Designing a nanobody against a transposon-transfer assisting protein from Stomatobaculum

This site asks a binder to handle two kinds of chemistry at once. Acidic side chains, which are costly to bury without a polar partner, lie among leucines, isoleucines and tyrosines on a surface made of helices and loops. The target is a transposon-transfer assisting protein from Stomatobaculum, or possibly one domain of it, and the binder is a 124-residue nanobody. All structures and outcomes here are model predictions, and experiments might show something different.

Target sequence: MAFSIEERTLIELYSDLESPSLEKVMQNTERNLPAIEDSELVEQLTSLLHKLSALTDADFRKIDFTDIIGY

Starting nanobody: QVKLEESGGGSVQTGGSLRLTCAASGRTDSISGMGWFRQAPGKEREFVSGIKFIVDSTGYADSVKGRFTISRDNAKNTVDLQMNSLKPEDTAIYYCAAQTLLSSGRTVGLTEYWGQGTQVTVSS

The two are predicted to dock like this:
Amino acid sequence: MAFSIEERTLIELYSDLESPSLEKVMQNTERNLPAIEDSELVEQLTSLLHKLSALTDADFRKIDFTDIIGY
Amino acid sequence: QVKLEESGGGSVQTGGSLRLTCAASGRTDSISGMGWFRQAPGKEREFVSGIKFIVDSTGYADSVKGRFTISRDNAKNTVDLQMNSLKPEDTAIYYCAAQTLLSSGRTVGLTEYWGQGTQVTVSS
């Protein structure tokens, strides 16, 4: 399953700095959604949550963030 | 655009302490995280510590855990790095970095904006 740079940026944004996990990213995103006023961002995050719900933990760990976090 | 300025660098003996401050200016209302990286001569830049504001998460590189503490002052748009029990291997240029959330729903990671760097030198 492929993620765009925008999708990976959002995943990184909602990932903990230590021990990121699929479950935590989804929980963090769901907690923040009600506070978001930008309807385009709400649509993007809702779509992202559906996409994430289809992953395994192994799939999540394969996502490459090097072009986003400077590694 | 966001502008970052580091301060607090200098020279100290092994076992000493320094406190670095990063002040953000410009469009600071969109900042979603801030952190510190460092680069020693002949080495690649490495993550030291960071705070992500939206998820309220802090992180540290293994090499600094227990010795360094990152903190945020929301009112001043600053983050500080308290560095205790300093070692010669902590000698590096320390860079502040920031992440923003764009109005179009796009973000850039912690490394979107960089300061100019501040030198930290730890003598044995």

Residues are numbered sequentially along each chain, without an antibody numbering scheme. At the start, the binder's CDR2 makes most of the contacts. Its Lys52 forms a salt bridge with the target's Glu12 and hydrogen bonds to the backbone of Glu12 and Ser15, while its Ile54, Val55 and Ser57 cover the target's Leu13, Tyr14, Asp16, Leu17, Asn28 and Asn32. In the framework, Tyr60 and Lys65 hold the target's Glu18, and Phe47 meets its Tyr71. From CDR3, Gln99 hydrogen bonds to the target's Glu12 and Thr111 rests on its Gly70. Each round alters the reference, meaning the best design so far, and is judged against it.

The first round, F53L+G105S+R106K, ranks about level with the starting design. None of these binder positions had a steady contact, and afterwards Ser105 and Lys106 only graze the target's Glu40, with Lys106 also near Gln44. The pose shifts, bringing the binder's Val108 onto the target's Thr9 and Leu10 and its Leu110 onto Thr9, but breaking the Gln99 hydrogen bond. Gains and losses may cancel, and the reference stays.

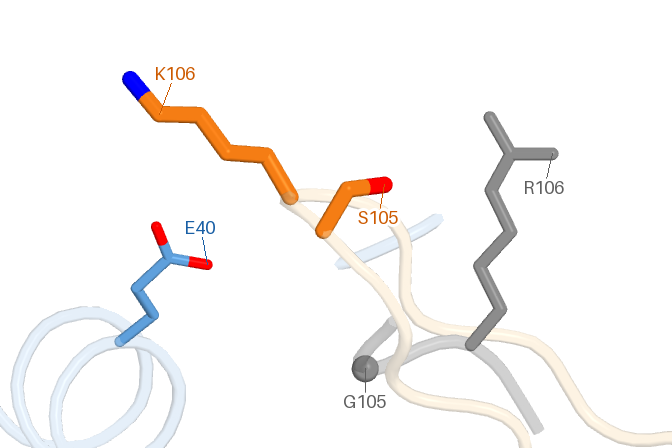
G105S and R106K near the target's Glu40, with the old binder laid onto the new pose; in the close-ups, old side chains are gray, new ones orange and target residues blue. In every panel, a dashed line is a polar contact in that particular model; some don't hold up in repeat predictions, and the text doesn't count them.

With S57G+T58D+G105A, the modelled interaction gets weaker. The binder's Ser57 had packed against the target's Asp16 and hydrogen bonded to the backbone of Leu17, and glycine does neither. Asp58 puts a negative charge near the target's Glu18, while Ala105 just brushes Glu40. The pose shifts much as before. Both the lost serine and charge repulsion are plausible causes, but this round cannot separate them, and it is discarded.

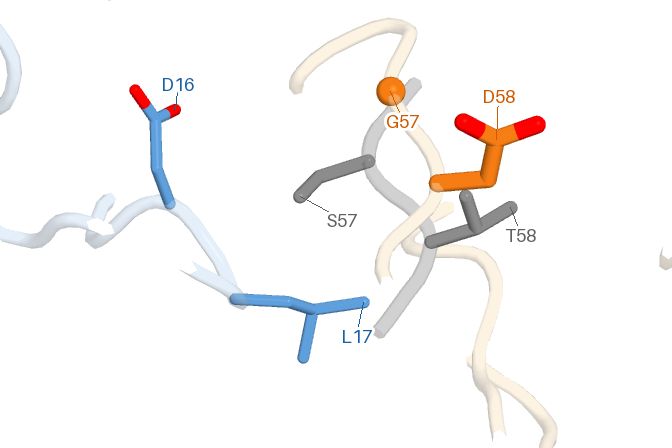
S57G and T58D beside the target's Asp16 and Leu17.

T58I+E112L is expected to enhance affinity. In CDR3, Glu112 had no steady partner, whereas leucine lies against the target's Ile69 and Tyr71. Ile58, like the threonine it replaces, hardly reaches the target. The pose moves and again gives up the Gln99 bond, while the binder's Arg106 gains packing and a backbone hydrogen bond with the target's Gln44, and Val108 meets its Leu10. Trading an acid for a hydrophobic group beside a nonpolar patch seems the likeliest benefit, though neither substitution is tested alone. Both enter the reference.

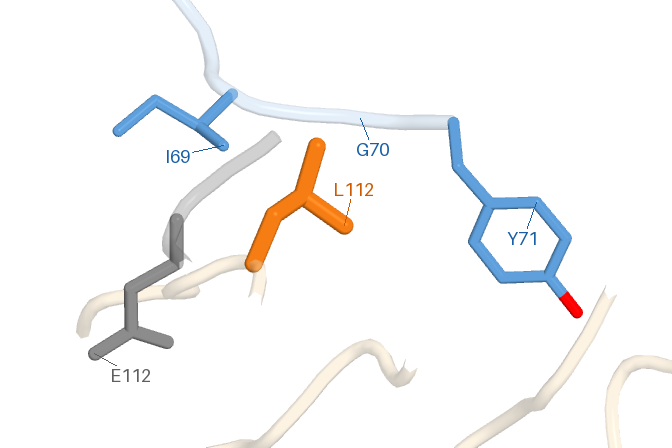
E112L with the target's Ile69, Gly70 and Tyr71.

G59R ranks far worse. The CDR2 glycine sat at the edge of the target's Leu17 and Glu18, and arginine packs on Leu17 without forming a salt bridge to Glu18. The neighbouring binder residue Tyr60 loses its backbone hydrogen bond to Glu18, and Arg106 loses its packing on the target's Gln44. The long side chain probably disrupts a close backbone approach, so Gly59 is retained.

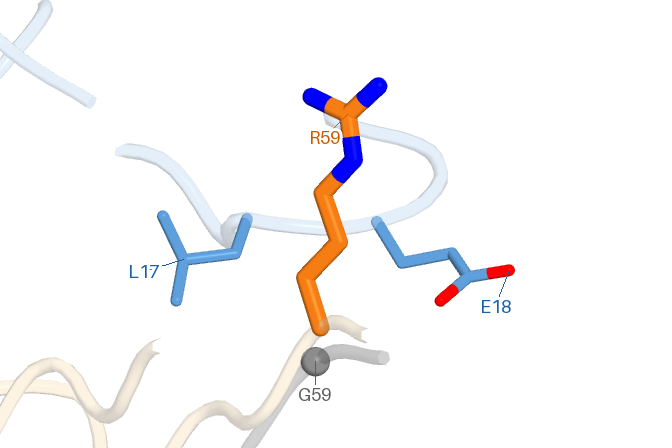
G59R next to the target's Leu17 and Glu18.

V55I makes the design more likely to bind, by the model. Valine at this CDR2 position already rested on the target's Tyr14 and Asn28, and isoleucine keeps both while extending to Ser15. One extra carbon appears to fill the space more fully without changing the branched, nonpolar character. Ile55 is carried forward.

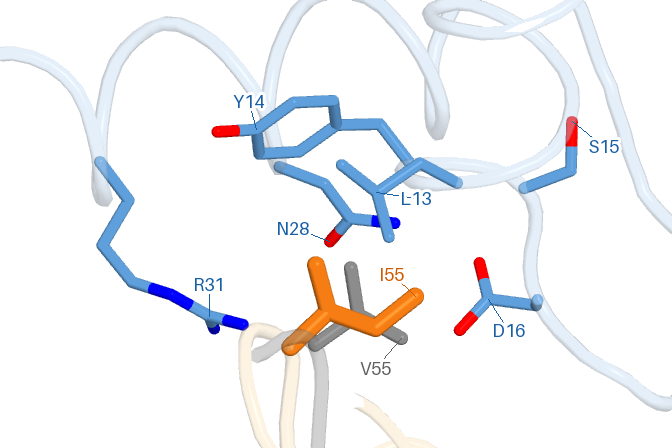
V55I among the target's Leu13, Tyr14, Ser15, Asp16, Asn28 and Arg31.

S57Q is expected to reduce affinity. In the current reference, the binder's Ser57 hydrogen bonds to both the target's Asp16 and the backbone of Leu17. Glutamine preserves the backbone bond and packs on both residues, and the binder's Phe47 also reaches Leu17, but the bond to Asp16 goes. Glutamine may simply be too long to sit comfortably against this loop, and serine stays.

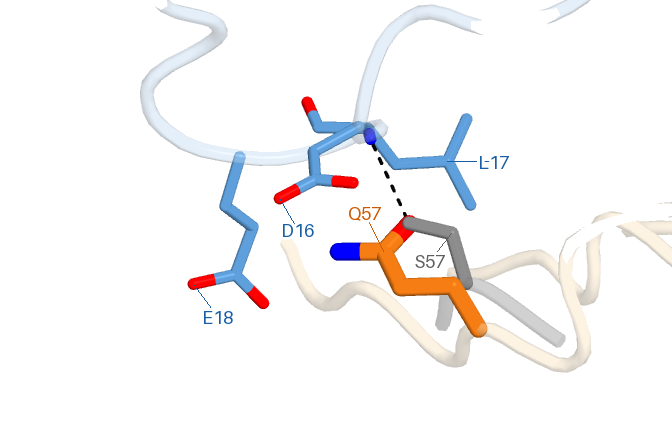
S57Q against the target's Asp16, Leu17 and Glu18.

G33L, in CDR1, also ranks worse. The glycine lay just within reach of the target's Tyr71, and leucine makes only a glancing contact with Leu17. Meanwhile the binder's Leu112 comes off the target's Ile69. The added bulk seems to disturb existing packing while offering little of its own, so it is not kept.

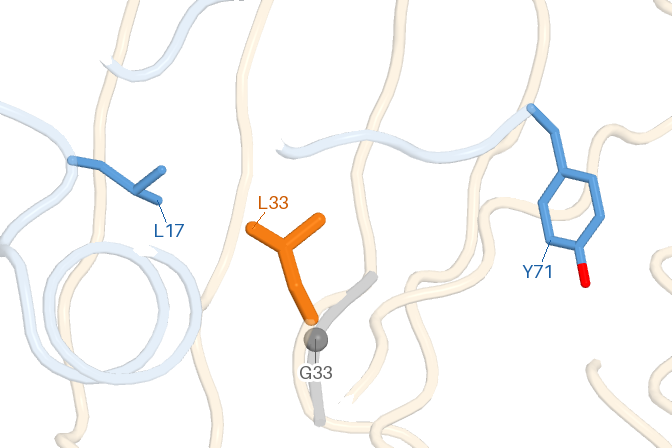
G33L with the target's Leu17 and Tyr71.

The modelled interaction weakens with G50M. The CDR2 glycine scarcely touched the target's Leu17, while methionine packs on both Leu17 and Tyr71. These look like suitable partners for a nonpolar side chain, and the contacts do not explain the decline. The reference is unchanged.

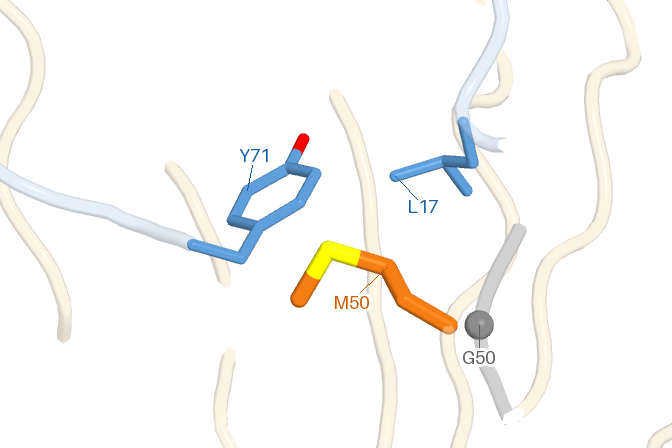
G50M with the target's Leu17 and Tyr71.

I54L leaves the ranking essentially where it was. The binder's isoleucine contacted the target's Leu13, Tyr14 and Asn32, and leucine holds only Leu13. This suggests that nonpolar contact with Leu13 is the more useful part of the position's role. With no gain, Ile54 remains.

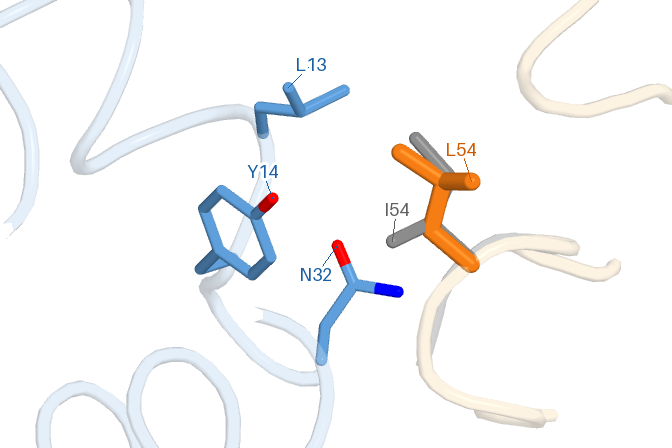
I54L near the target's Leu13, Tyr14 and Asn32.

S103N makes no appreciable difference to predicted affinity. The CDR3 serine skimmed the target's Asp38 and Leu41, and asparagine forms a hydrogen bond to Asp38. Such a bond may merely replace one that each group already makes with water. The substitution is not adopted.

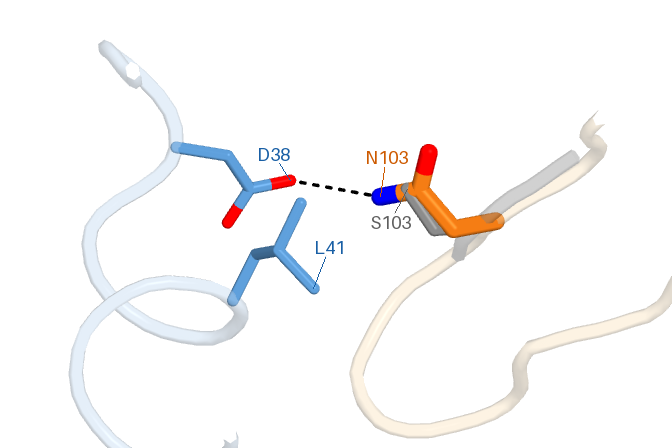
S103N beside the target's Asp38 and Leu41.

K52H+A97P+L110A leaves the design far less likely to bind, by the model. No reliable pose emerges, so only the old contacts can be read. Histidine is shorter than lysine and mostly uncharged, a poor replacement for the group that bonded to the target's Glu12 and Ser15 and packed on its Leu17 and Tyr71. Alanine removes most of the side chain that met the target's Thr9, and proline may distort the base of CDR3. Losing Lys52 is a strong suspect, but any of the three could contribute, and all are dropped.

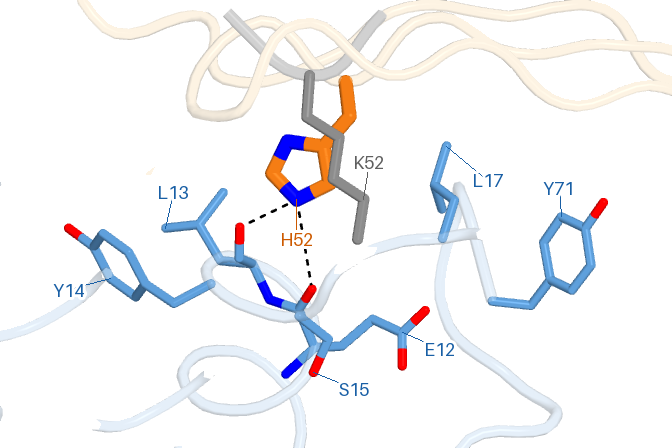
K52H with the target's Glu12, Leu13, Tyr14, Ser15, Leu17 and Tyr71.

S57N ranks about the same as the reference. Like glutamine, asparagine keeps the hydrogen bond to the backbone of the target's Leu17, exchanges the Asp16 bond for packing, and brings the binder's Phe47 onto Leu17. The Asp16 bond therefore looks dispensable, and the shorter reach of asparagine may be why it fares better than glutamine. Ser57 stays.

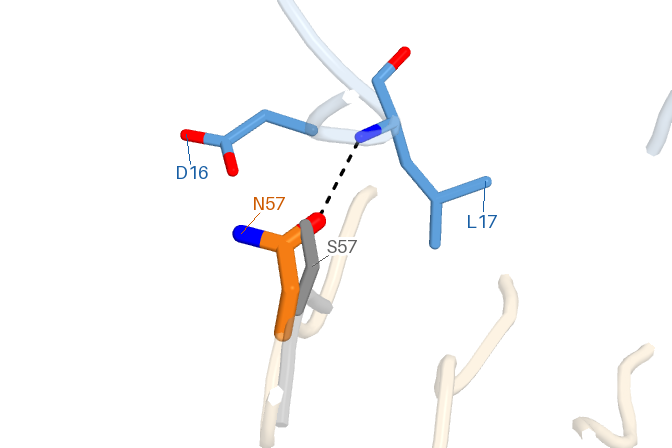
S57N beside the target's Asp16 and Leu17.

S57I is expected to reduce affinity sharply. Isoleucine loses both of the serine's hydrogen bonds and only brushes the target's Asp16, Leu17 and Asn28. New contacts from the binder's Phe47 to Leu17 and from its Lys52 to the backbone of the target's Leu13 do not compensate, and the change is rejected. Taken together, the variants suggest that position 57 needs a compact polar side chain able to bond to the Leu17 backbone.

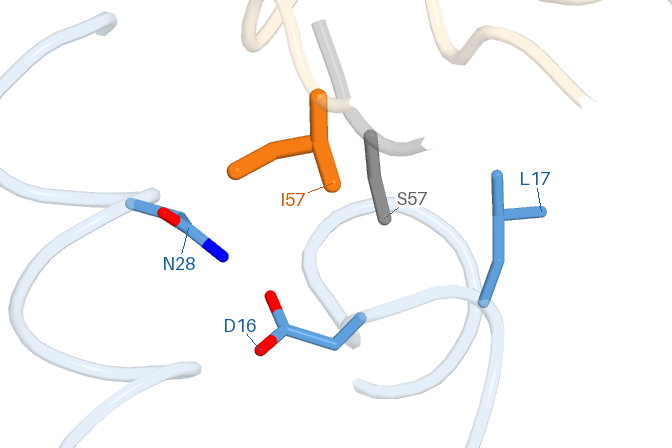
S57I near the target's Asp16, Leu17 and Asn28.

S32H+I51R ranks worse. In CDR1, histidine turns the serine's slight contact with the target's Leu13 into packing. In CDR2, Ile51 had been marginally in touch with the target's Leu17 and Tyr71, and arginine only grazes Leu17. Position 51 usually faces into a nanobody's core, where a charge could unsettle the loop, but the contacts give no clear cause. Neither substitution is kept.

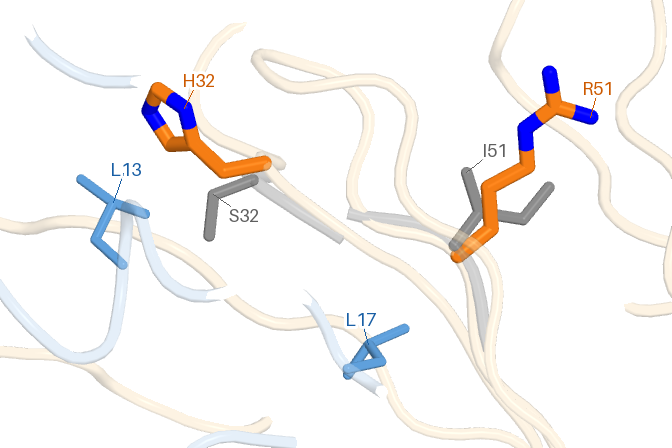
I51R and S32H with the target's Leu13 and Leu17.

With G50F+L110Y+L112F, the modelled interaction gets stronger. Leu110 had touched only the target's Thr9, whereas tyrosine packs on Thr9, Glu12, Leu13 and Ile68 and hydrogen bonds to Glu12 and the Leu13 backbone. Phe112 spreads across the target's Ile69, Gly70 and Tyr71, where leucine was by now touching only Ile69, and Phe50 settles on its Leu17. Tyrosine plausibly suits this mixed surface by supplying both a ring and a hydroxyl. The credit cannot be divided, however, and given the methionine result, Phe50 could be helping or just tolerated. All three join the reference.

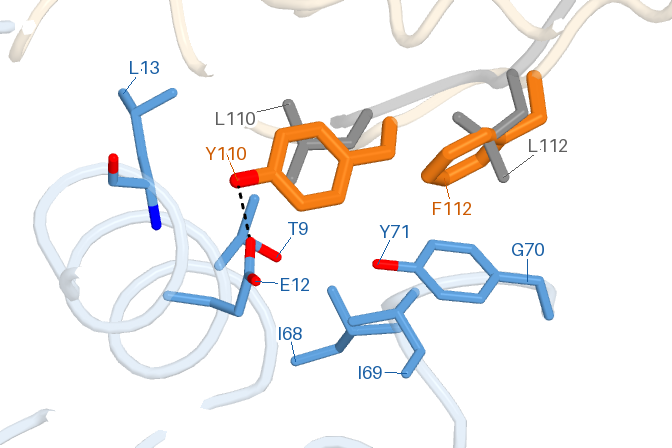
L110Y and L112F with the target's Thr9, Glu12, Leu13, Ile68, Ile69, Gly70 and Tyr71.

R106Q has little effect on the ranking. The hydrogen bond to the target's Gln44 comes from the binder's backbone and survives the change, and the binder's Gly105 adds a backbone bond to the target's Glu40. The positive charge seems unimportant here, and the reference keeps Arg106.

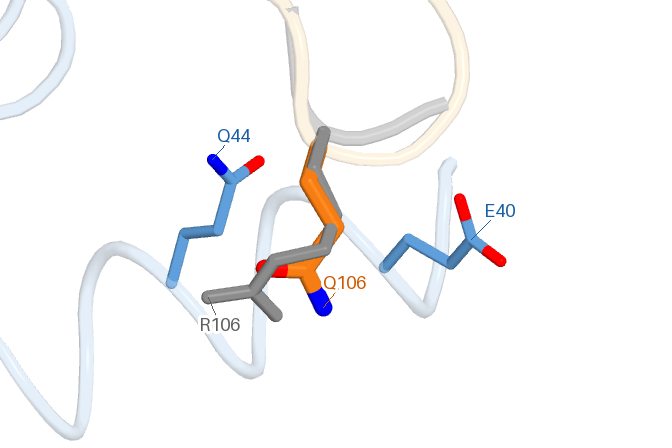
R106Q near the target's Glu40 and Gln44.

The best design overall is the one made by G50F+L110Y+L112F. It differs from the start by G50F+V55I+T58I+L110Y+E112F, ranks far better, and has a confidently predicted interface.

Final nanobody: QVKLEESGGGSVQTGGSLRLTCAASGRTDSISGMGWFRQAPGKEREFVSFIKFIIDSIGYADSVKGRFTISRDNAKNTVDLQMNSLKPEDTAIYYCAAQTLLSSGRTVGYTFYWGQGTQVTVSS

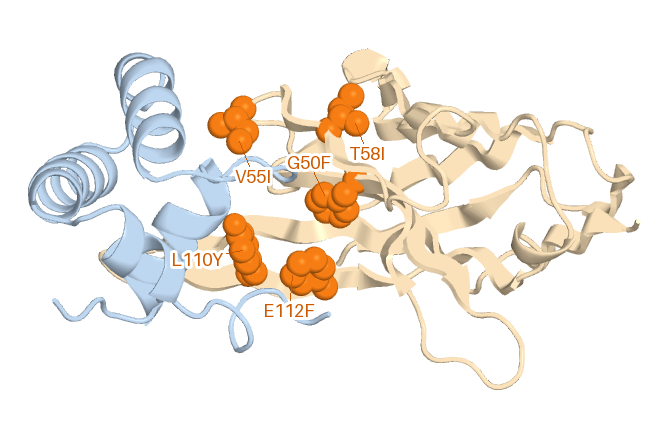
The whole final complex, with the target in pale blue, the binder in pale orange and side chains that differ from the start as orange spheres.

For this target, the predictions favor a precise polar fit in CDR2 with nonpolar packing around it. In the binder, that means keeping Lys52 against the target's Glu12 and Ser15, a small polar residue such as serine or asparagine at 57 against the Leu17 backbone, and Tyr60 and Lys65 against Glu18. Isoleucine at 55 suits the target's Tyr14 and Asn28, and either isoleucine or leucine at 54 covers its Leu13.

In CDR3, the favored design places Val108 on the target's Glu6, Thr9 and Leu10, a tyrosine at 110 to pack and hydrogen bond around Glu12 and Leu13, and a large hydrophobic residue at 112 over Ile69 to Tyr71. The binder's Phe37 and Trp114 also meet that tyrosine of the target, and its Phe50 lies on Leu17. The aromatic residues at 50, 110 and 112 are supported only as a set, while the changes tried at 103 and 106 offer little. The predictions argue against long or nonpolar side chains at 57, arginine at 59, leucine at 33 and methionine at 50, and, less certainly, against disturbing Ile51 or Lys52. Several of these changes add contacts and still rank worse, so a new contact is best weighed against what it displaces.